# Side-chain swaps in a minibinder against 2-dehydro-3-deoxy-6-phosphogalactonate aldolase

The target is 2-dehydro-3-deoxy-6-phosphogalactonate aldolase from Burkholderiales.

Target sequence: MDIVAILRGVTPDTVIEVAECLLQSGIKTIEVPLNSPNALESIRLLQTAFDGRAVIGAGTVLSVAQVEAVAQAGAQLVLSPNMDTAVIQRTCALGLKSIPGVATATEAFSALQAGAHALKLFPADVLGAATLKAWLSVMPVGTQIYAVGGIEASNTAVFKAAGAAGVGVGGWLYKPGYSLDQIRQSALALVKAPVATR

Starting binder: MSELDRKFRSLMRRARRALRRSKSPRLRRILRFLIEKLKREYRAFKKNPSPIARAKLRVFFSDVSRLLNILERKVDAEQ

Folding the sequences together gives this model.
Amino acid sequence: MDIVAILRGVTPDTVIEVAECLLQSGIKTIEVPLNSPNALESIRLLQTAFDGRAVIGAGTVLSVAQVEAVAQAGAQLVLSPNMDTAVIQRTCALGLKSIPGVATATEAFSALQAGAHALKLFPADVLGAATLKAWLSVMPVGTQIYAVGGIEASNTAVFKAAGAAGVGVGGWLYKPGYSLDQIRQSALALVKAPVATR
Amino acid sequence: MSELDRKFRSLMRRARRALRRSKSPRLRRILRFLIEKLKREYRAFKKNPSPIARAKLRVFFSDVSRLLNILERKVDAEQ
Repeated sequence: MDIVAILRGVTPDTVIEVAECLLQSGIKTIEVPLNSPNALESIRLLQTAFDGRAVIGAGTVLSVAQVEAVAQAGAQLVLSPNMDTAVIQRTCALGLKSIPGVATATEAFSALQAGAHALKLFPADVLGAATLKAWLSVMPVGTQIYAVGGIEASNTAVFKAAGAAGVGVGGWLYKPGYSLDQIRQSALALVKAPVATR
Repeated sequence: MSELDRKFRSLMRRARRALRRSKSPRLRRILRFLIEKLKREYRAFKKNPSPIARAKLRVFFSDVSRLLNILERKVDAEQ
């Protein structure tokens, strides 16, 4: 199961060491939300330091102009809290992978129609693993859904059992000011929990 | 010797110096990967140069310089 580390609030000064810590712990997909300080700089630094070792994503991408900016910075994934077909379509046109946030079946099907590579069930802790399972039963074979929102080591198994392709983990794993040791411990707990109960 | 050849040598010297000075296994891993990527990108350019490849290498070297500014400060803070 894929784990996306969501580094909301990370800075260019800290992002490289945080990313190396995550990689050494087994987490290789890293997202920088655009509402983070100098996010485009952080994305560019990550791409420079970690291409070939990590997948670099941009989150909170809300407009076509932002898609273009993150593509130029070297992002490979474009994630959003919402479903916007123009954002999805531009992402795909630039050869990047689109993972839009959806909370209803209509949004999910619209996102797939627009070319989304995967779906972000958001907020997952509220919508529940049963929602994810139900959607997969009626969606095209091979549809990938990431559970995002309220994810921590203790609940990843429930979403994996429901058929999640991955999870996105934000503040439980990373907040500004967390020590690298704290981040490492949380990352190891996520990696070691995926199928069985802890 | 071209501008890019001089810049490559300068960036390699900076990265190797930072690696020698660093006490952090994490920073040392980052620097070792960066050194290998510098060599790889420079060699690829020298094998197949073009105006587009030259522009891409200039951007890459600028990005590496910005990354090294940060890494050097972190190594300095360890001293």

All structures and binding effects described here are predicted by computation rather than measured.

## Round 1: I30N and R66L

The binder's Ile30, on helix 2, rests against target Ile16 and Glu20. Its Arg66, on helix 3, forms a salt bridge with target Glu41 but lies near target Arg44. The variant is expected to be a far weaker binder than the start, which remains the incumbent. No reliable bound arrangement emerges, perhaps because both a nonpolar contact and a charge pair are removed.

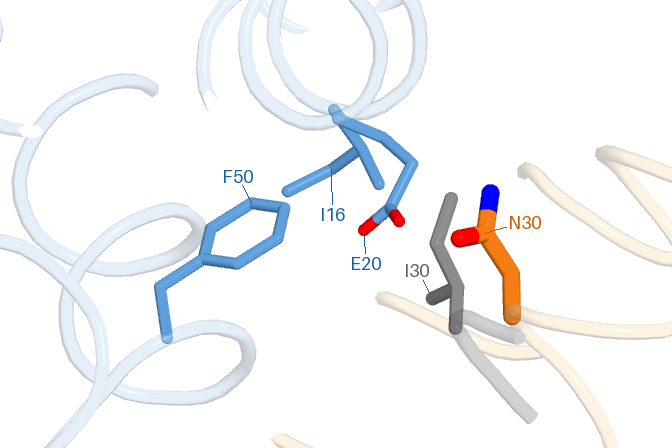
I30N, with the old side chain in gray, the new one in orange, and target Ile16, Glu20 and Phe50 in blue. Here and below, any dashes link polar atoms that lie close in one sampled model; some don't hold up in repeat predictions, and the text doesn't count them.

## Round 2: R29H and I70F

Binder Arg29 pairs with target Glu20 and touches Gln24, while binder Ile70 meets target Leu45. These swaps are expected to reduce affinity sharply. His29 trades the salt bridge for a hydrogen bond, and Phe70 spreads over target Pro12, Asp13, Ile16 and Leu45. Binder Arg73 also loses its bridge to Asp13, so lost charge pairing may outweigh the added packing.

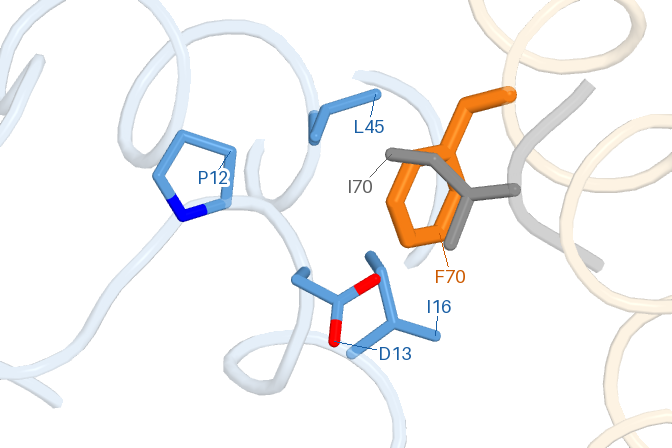
I70F with target Pro12, Asp13, Ile16 and Leu45.

## Round 3: L27M and K37R

On binder helix 2, Leu27 touches target Glu17, and Lys37 pairs with target Asp51 and hydrogen-bonds to the Thr48 backbone. Together the swaps are expected to enhance affinity, and both enter the incumbent. Met27 keeps the same partner, whereas Arg37 retains lysine's contacts and also reaches the backbone of target Gln47. Arginine's broader hydrogen-bonding group plausibly explains the gain.

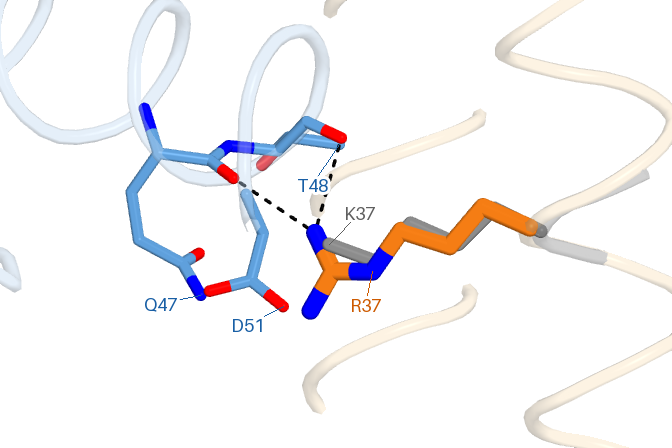
K37R with target Gln47, Thr48 and Asp51.

## Round 4: R37L and R40K

Binder Arg37 engages target Gln47, Thr48 and Asp51, while binder Arg40 only grazes Asp51. A much weaker binder is expected, and its placement is uncertain. Leucine offers neither charge nor side-chain hydrogen bonds, which seems a likelier cause than the conservative swap at 40.

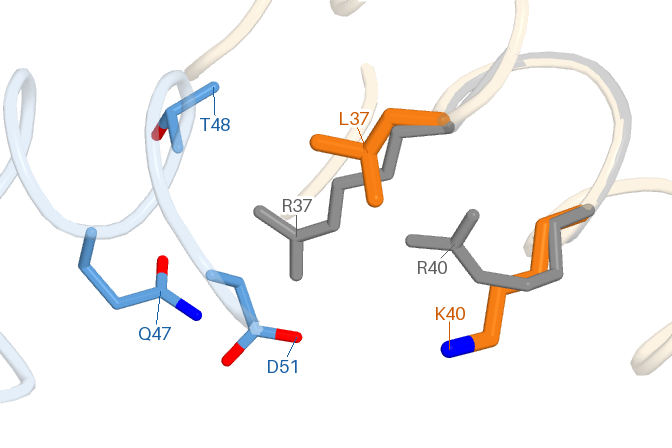
R37L and R40K overlaid on the incumbent's pose, with target Gln47, Thr48 and Asp51.

## Round 5: I30L and R37P

The incumbent's Ile30 lies against target Ile16, Glu17 and Glu20, and its Arg37 holds the target backbone near Asp51. This pair is expected to reduce affinity greatly, leaving no dependable model of the complex. Proline removes arginine's contacts and may distort helix 2; leucine's own effect cannot be separated.

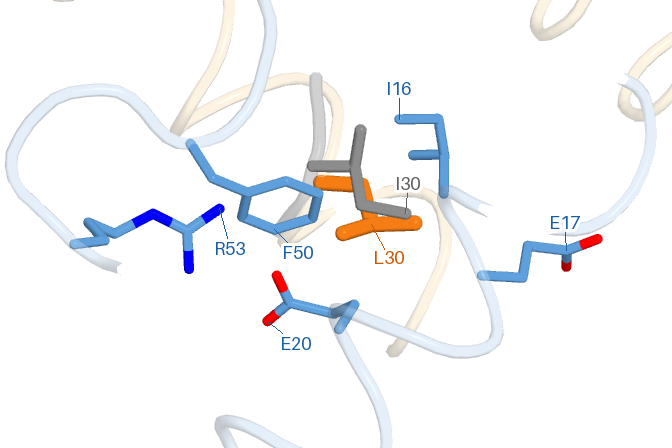
I30L overlaid on the incumbent's pose, with target Ile16, Glu17 and Glu20.

## Round 6: R37E and L71E

Binder Arg37 pairs with target Asp51, and binder Leu71 just brushes target Ile16. The result is expected to be a far weaker binder, with no settled position on the target. Glu37 would probably repel Asp51, and Glu71 would put charge beside a nonpolar residue.

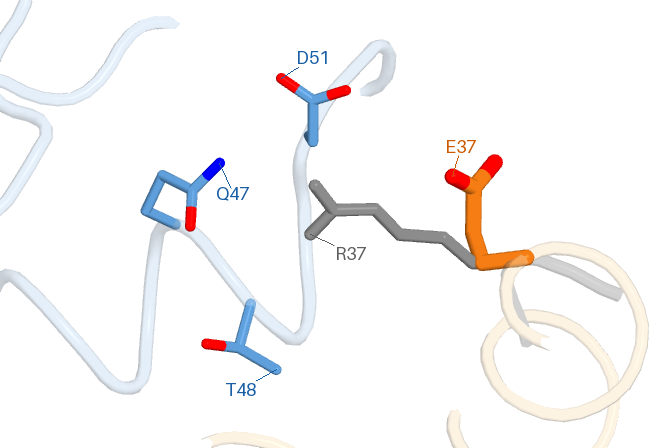
R37E overlaid on the incumbent's pose, with target Gln47, Thr48 and Asp51.

## Round 7: R37K and V64A

Binder Arg37 bonds to the backbone of target Gln47 and Thr48, and binder Val64 skims Thr48. The swaps are expected to reduce affinity. Lys37 keeps the Thr48 bond and Asp51 salt bridge but misses Gln47, while Ala64 stays marginal. This mirrors round 3 and suggests that charge alone falls short, though neither round isolates position 37.

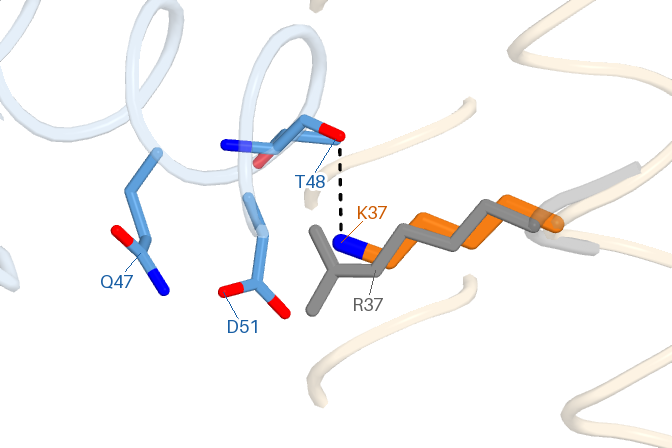
R37K with target Gln47, Thr48 and Asp51.

## Round 8: F33W and L71F

Binder Phe33 leans on target Arg53, and binder Leu71 scarcely reaches target Ile16. Enlarging both is expected to give a much weaker binder. Trp33 adds target Ala49 and Asp51, and Phe71 settles against Ile16, while binder Met27 leaves target Glu17. The contacts do not readily explain so large a drop.

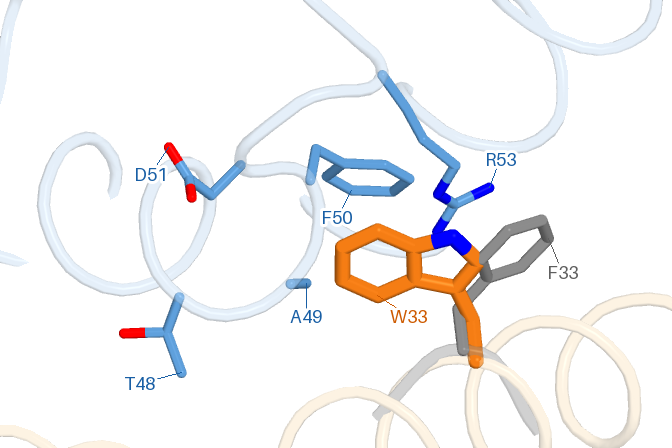
F33W with target Ala49, Asp51 and Arg53.

## Round 9: R73Q and K74V

On binder helix 3, Arg73 and Lys74 form salt bridges with target Asp13. Lys74 also bonds to that residue's backbone and pairs with target Glu17. The swaps are expected to reduce affinity steeply, and no convincing complex is modelled. This acidic patch probably needs positive partners.

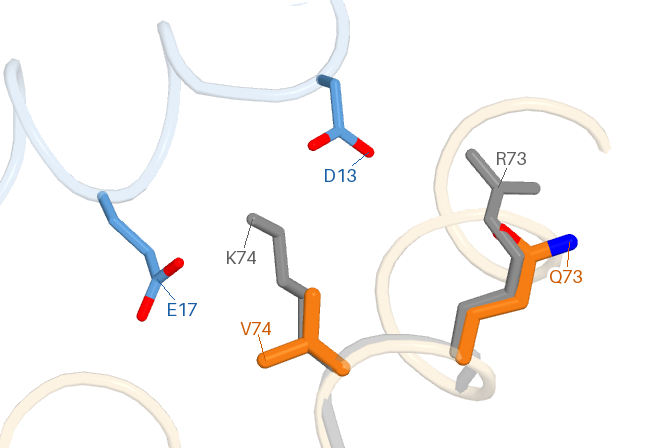
R73Q and K74V overlaid on the incumbent's pose, with target Asp13 and Glu17.

## Round 10: R29E and I30D

Binder Arg29 pairs with target Glu20 and hydrogen-bonds to Gln24; binder Ile30 covers target Ile16, Glu17 and Glu20. A far weaker binder is expected. Its contacts cannot be assigned reliably, but the new carboxylates would likely repel the target's glutamates.

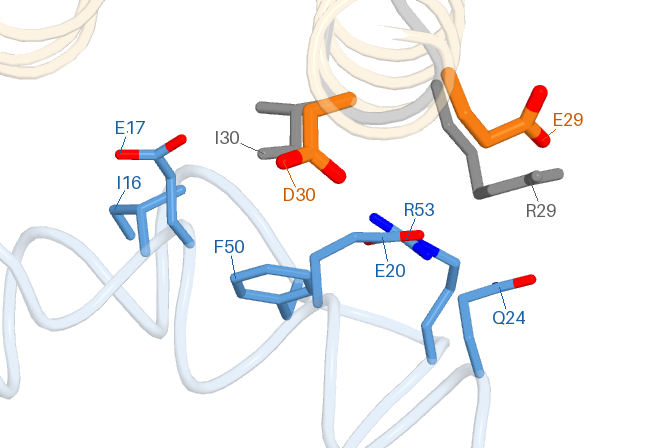
R29E and I30D overlaid on the incumbent's pose, with target Ile16, Glu17, Glu20 and Gln24.

## Round 11: R29F and L71I

Binder Arg29 makes polar contacts with target Glu20 and Gln24, and binder Leu71 sits at the fringe of target Ile16. Replacing them is expected to reduce affinity substantially. Phe29 lies against target Glu20 and Arg53, Ile71 has no lasting contact, and binder Arg26 exchanges target Glu17 for Cys21. Ring packing seems a poor substitute for arginine's polar bonds.

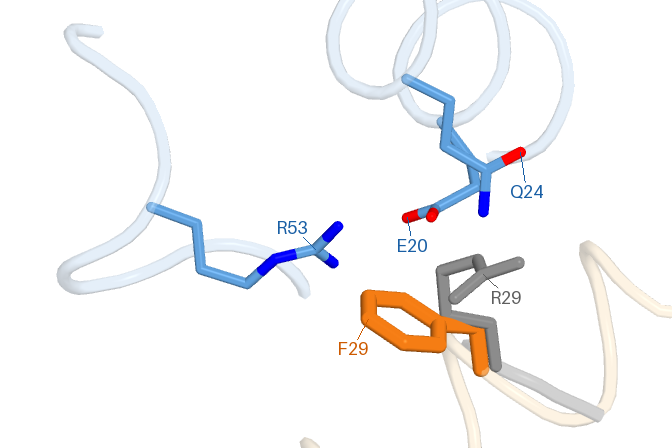
R29F with target Glu20, Gln24 and Arg53.

## Round 12: F33E and L67Q

Binder Phe33 touches target Arg53, and binder Leu67 nestles among target Ile16, Leu45, Thr48 and Ala49. This variant is expected to be a much weaker binder and finds no clear bound position. Glutamine probably suits the largely nonpolar patch poorly, though Glu33 may contribute.

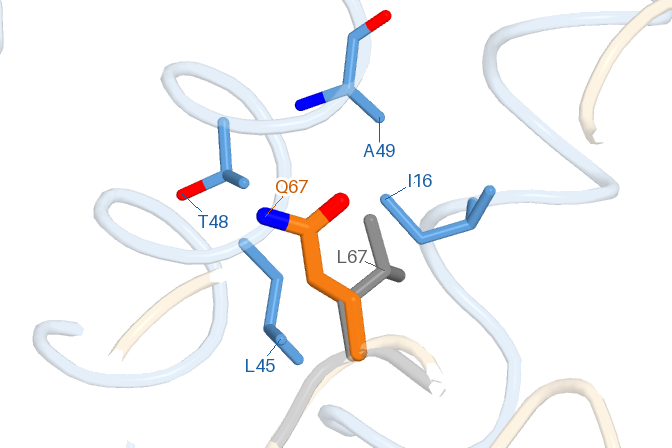
L67Q overlaid on the incumbent's pose, with target Ile16, Leu45, Thr48 and Ala49.

## Round 13: R29L and L67K

Binder Arg29 bridges to target Glu20, while binder Leu67 occupies the patch around target Leu45. The swaps are expected to reduce affinity severely, and the binding geometry is unresolved. Each plausibly mismatches its surroundings, with leucine facing an acid and lysine facing nonpolar side chains.

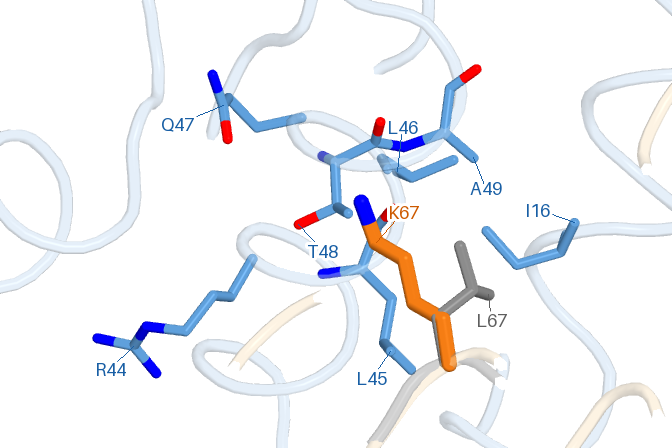
L67K overlaid on the incumbent's pose, with target Ile16, Leu45, Thr48 and Ala49.

## Round 14: F33N and D63N

Binder Phe33 contacts target Arg53, and binder Asp63 lies against target Arg44 and Thr48. The variant is expected to be a stronger binder and becomes the incumbent. Asn33 still meets Arg53, and Asn63 keeps only Thr48. Binder Phe60 gains contact with Thr48, while binder Ile70 leaves target Leu45. Shedding a negative charge may help against this mostly acidic site, but the contacts give no clear explanation.

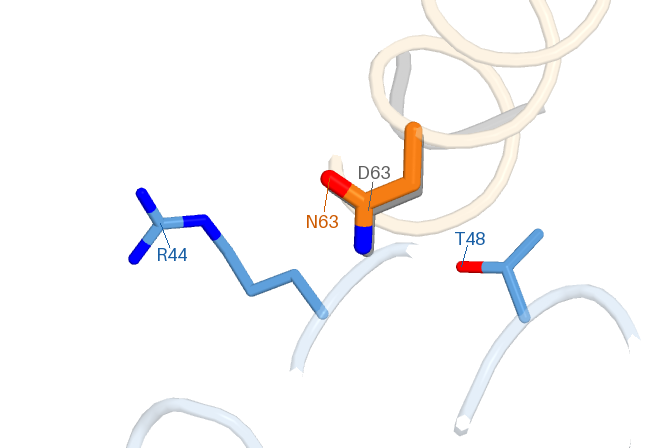
D63N with target Arg44 and Thr48.

## Round 15: I30V and F60L

Binder Ile30 sits on target Ile16, Glu17 and Glu20, and binder Phe60 on target Thr48. Affinity is expected to stay about the same, so the incumbent stands. Val30 keeps Ile16 and Glu20, and Leu60 hardly reaches Thr48. New contacts from binder Val64 to Thr48 and from binder Ile70 to target Leu45 may compensate.

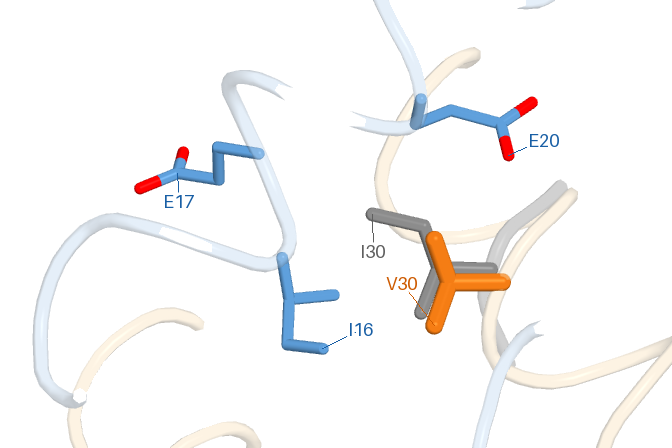
I30V with target Ile16, Glu17 and Glu20.

## Round 16: I30Y and R37N

Binder Ile30 fits against the target helix bearing Ile16, and binder Arg37 bonds to the backbone of target Gln47 and Thr48. The design is expected to be a far weaker binder, without a trustworthy pose. Tyrosine may be too bulky, and asparagine too short to reach that backbone.

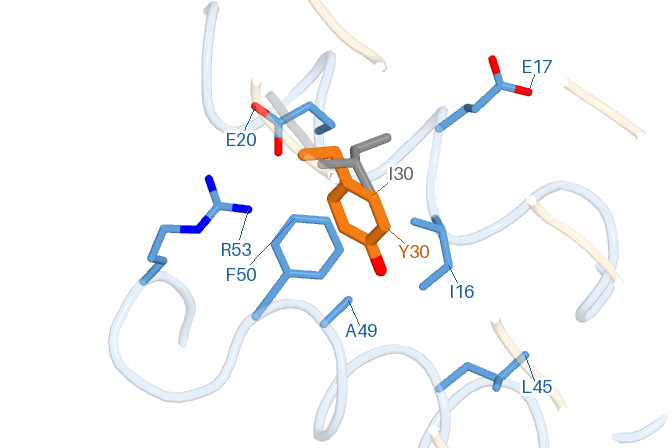
I30Y overlaid on the incumbent's pose, with target Ile16, Glu17, Glu20 and Phe50.

## Round 17: I30E and R73A

Binder Ile30 contacts target Ile16, Glu17 and Glu20, and binder Arg73 pairs with target Asp13. These swaps are expected to reduce affinity greatly, and the complex is poorly defined. Likely causes are an acid placed among acids and the removal of a salt bridge.

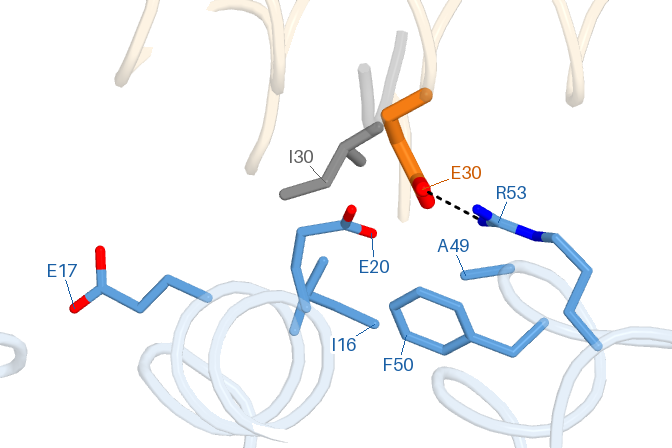
I30E with target Ile16, Glu17 and Glu20.

## The design with L27M, F33N, K37R and D63N

The best design carries the swaps from rounds 3 and 14. It is expected to be a far stronger binder than the start, and its interface is predicted with confidence.

Final binder: MSELDRKFRSLMRRARRALRRSKSPRMRRILRNLIERLKREYRAFKKNPSPIARAKLRVFFSNVSRLLNILERKVDAEQ

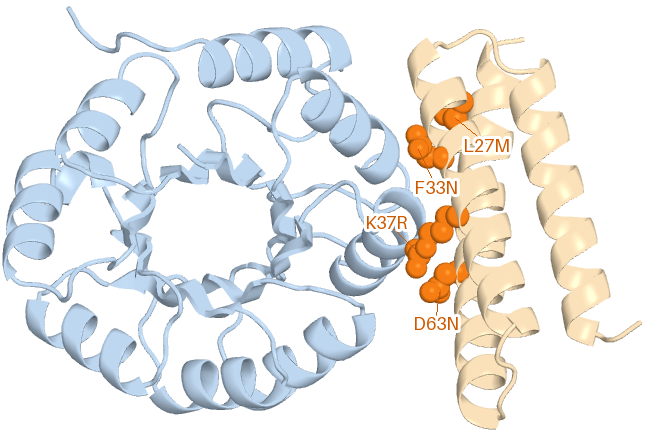
The final complex, with the target in pale blue, the binder in pale orange and side chains that differ from the start as orange spheres.

## What this target wants from a binder

The predictions favor a nonpolar center flanked by positive charge, although every round pairs two swaps, so single-position preferences are inferences. At the center, binder position 67 suits leucine against target Ile16, Leu45, Thr48 and Ala49. Binder position 30 suits isoleucine, with valine apparently tolerated.

Around them, the favored binder has Arg29 facing target Glu20 and Gln24, Arg73 and Lys74 facing the target's Asp13 and Glu17 patch, and Arg37 reaching the target backbone at Gln47 and Thr48. Asparagines at binder positions 33 and 63 are favored as a pair.

The predictions argue against polar or charged residues at binder positions 30 and 67, and against stripping the flanking positive charges. New aromatic bulk at binder positions 29, 30, 33, 70 or 71 appears only in designs expected to bind much more weakly, even where it adds contacts.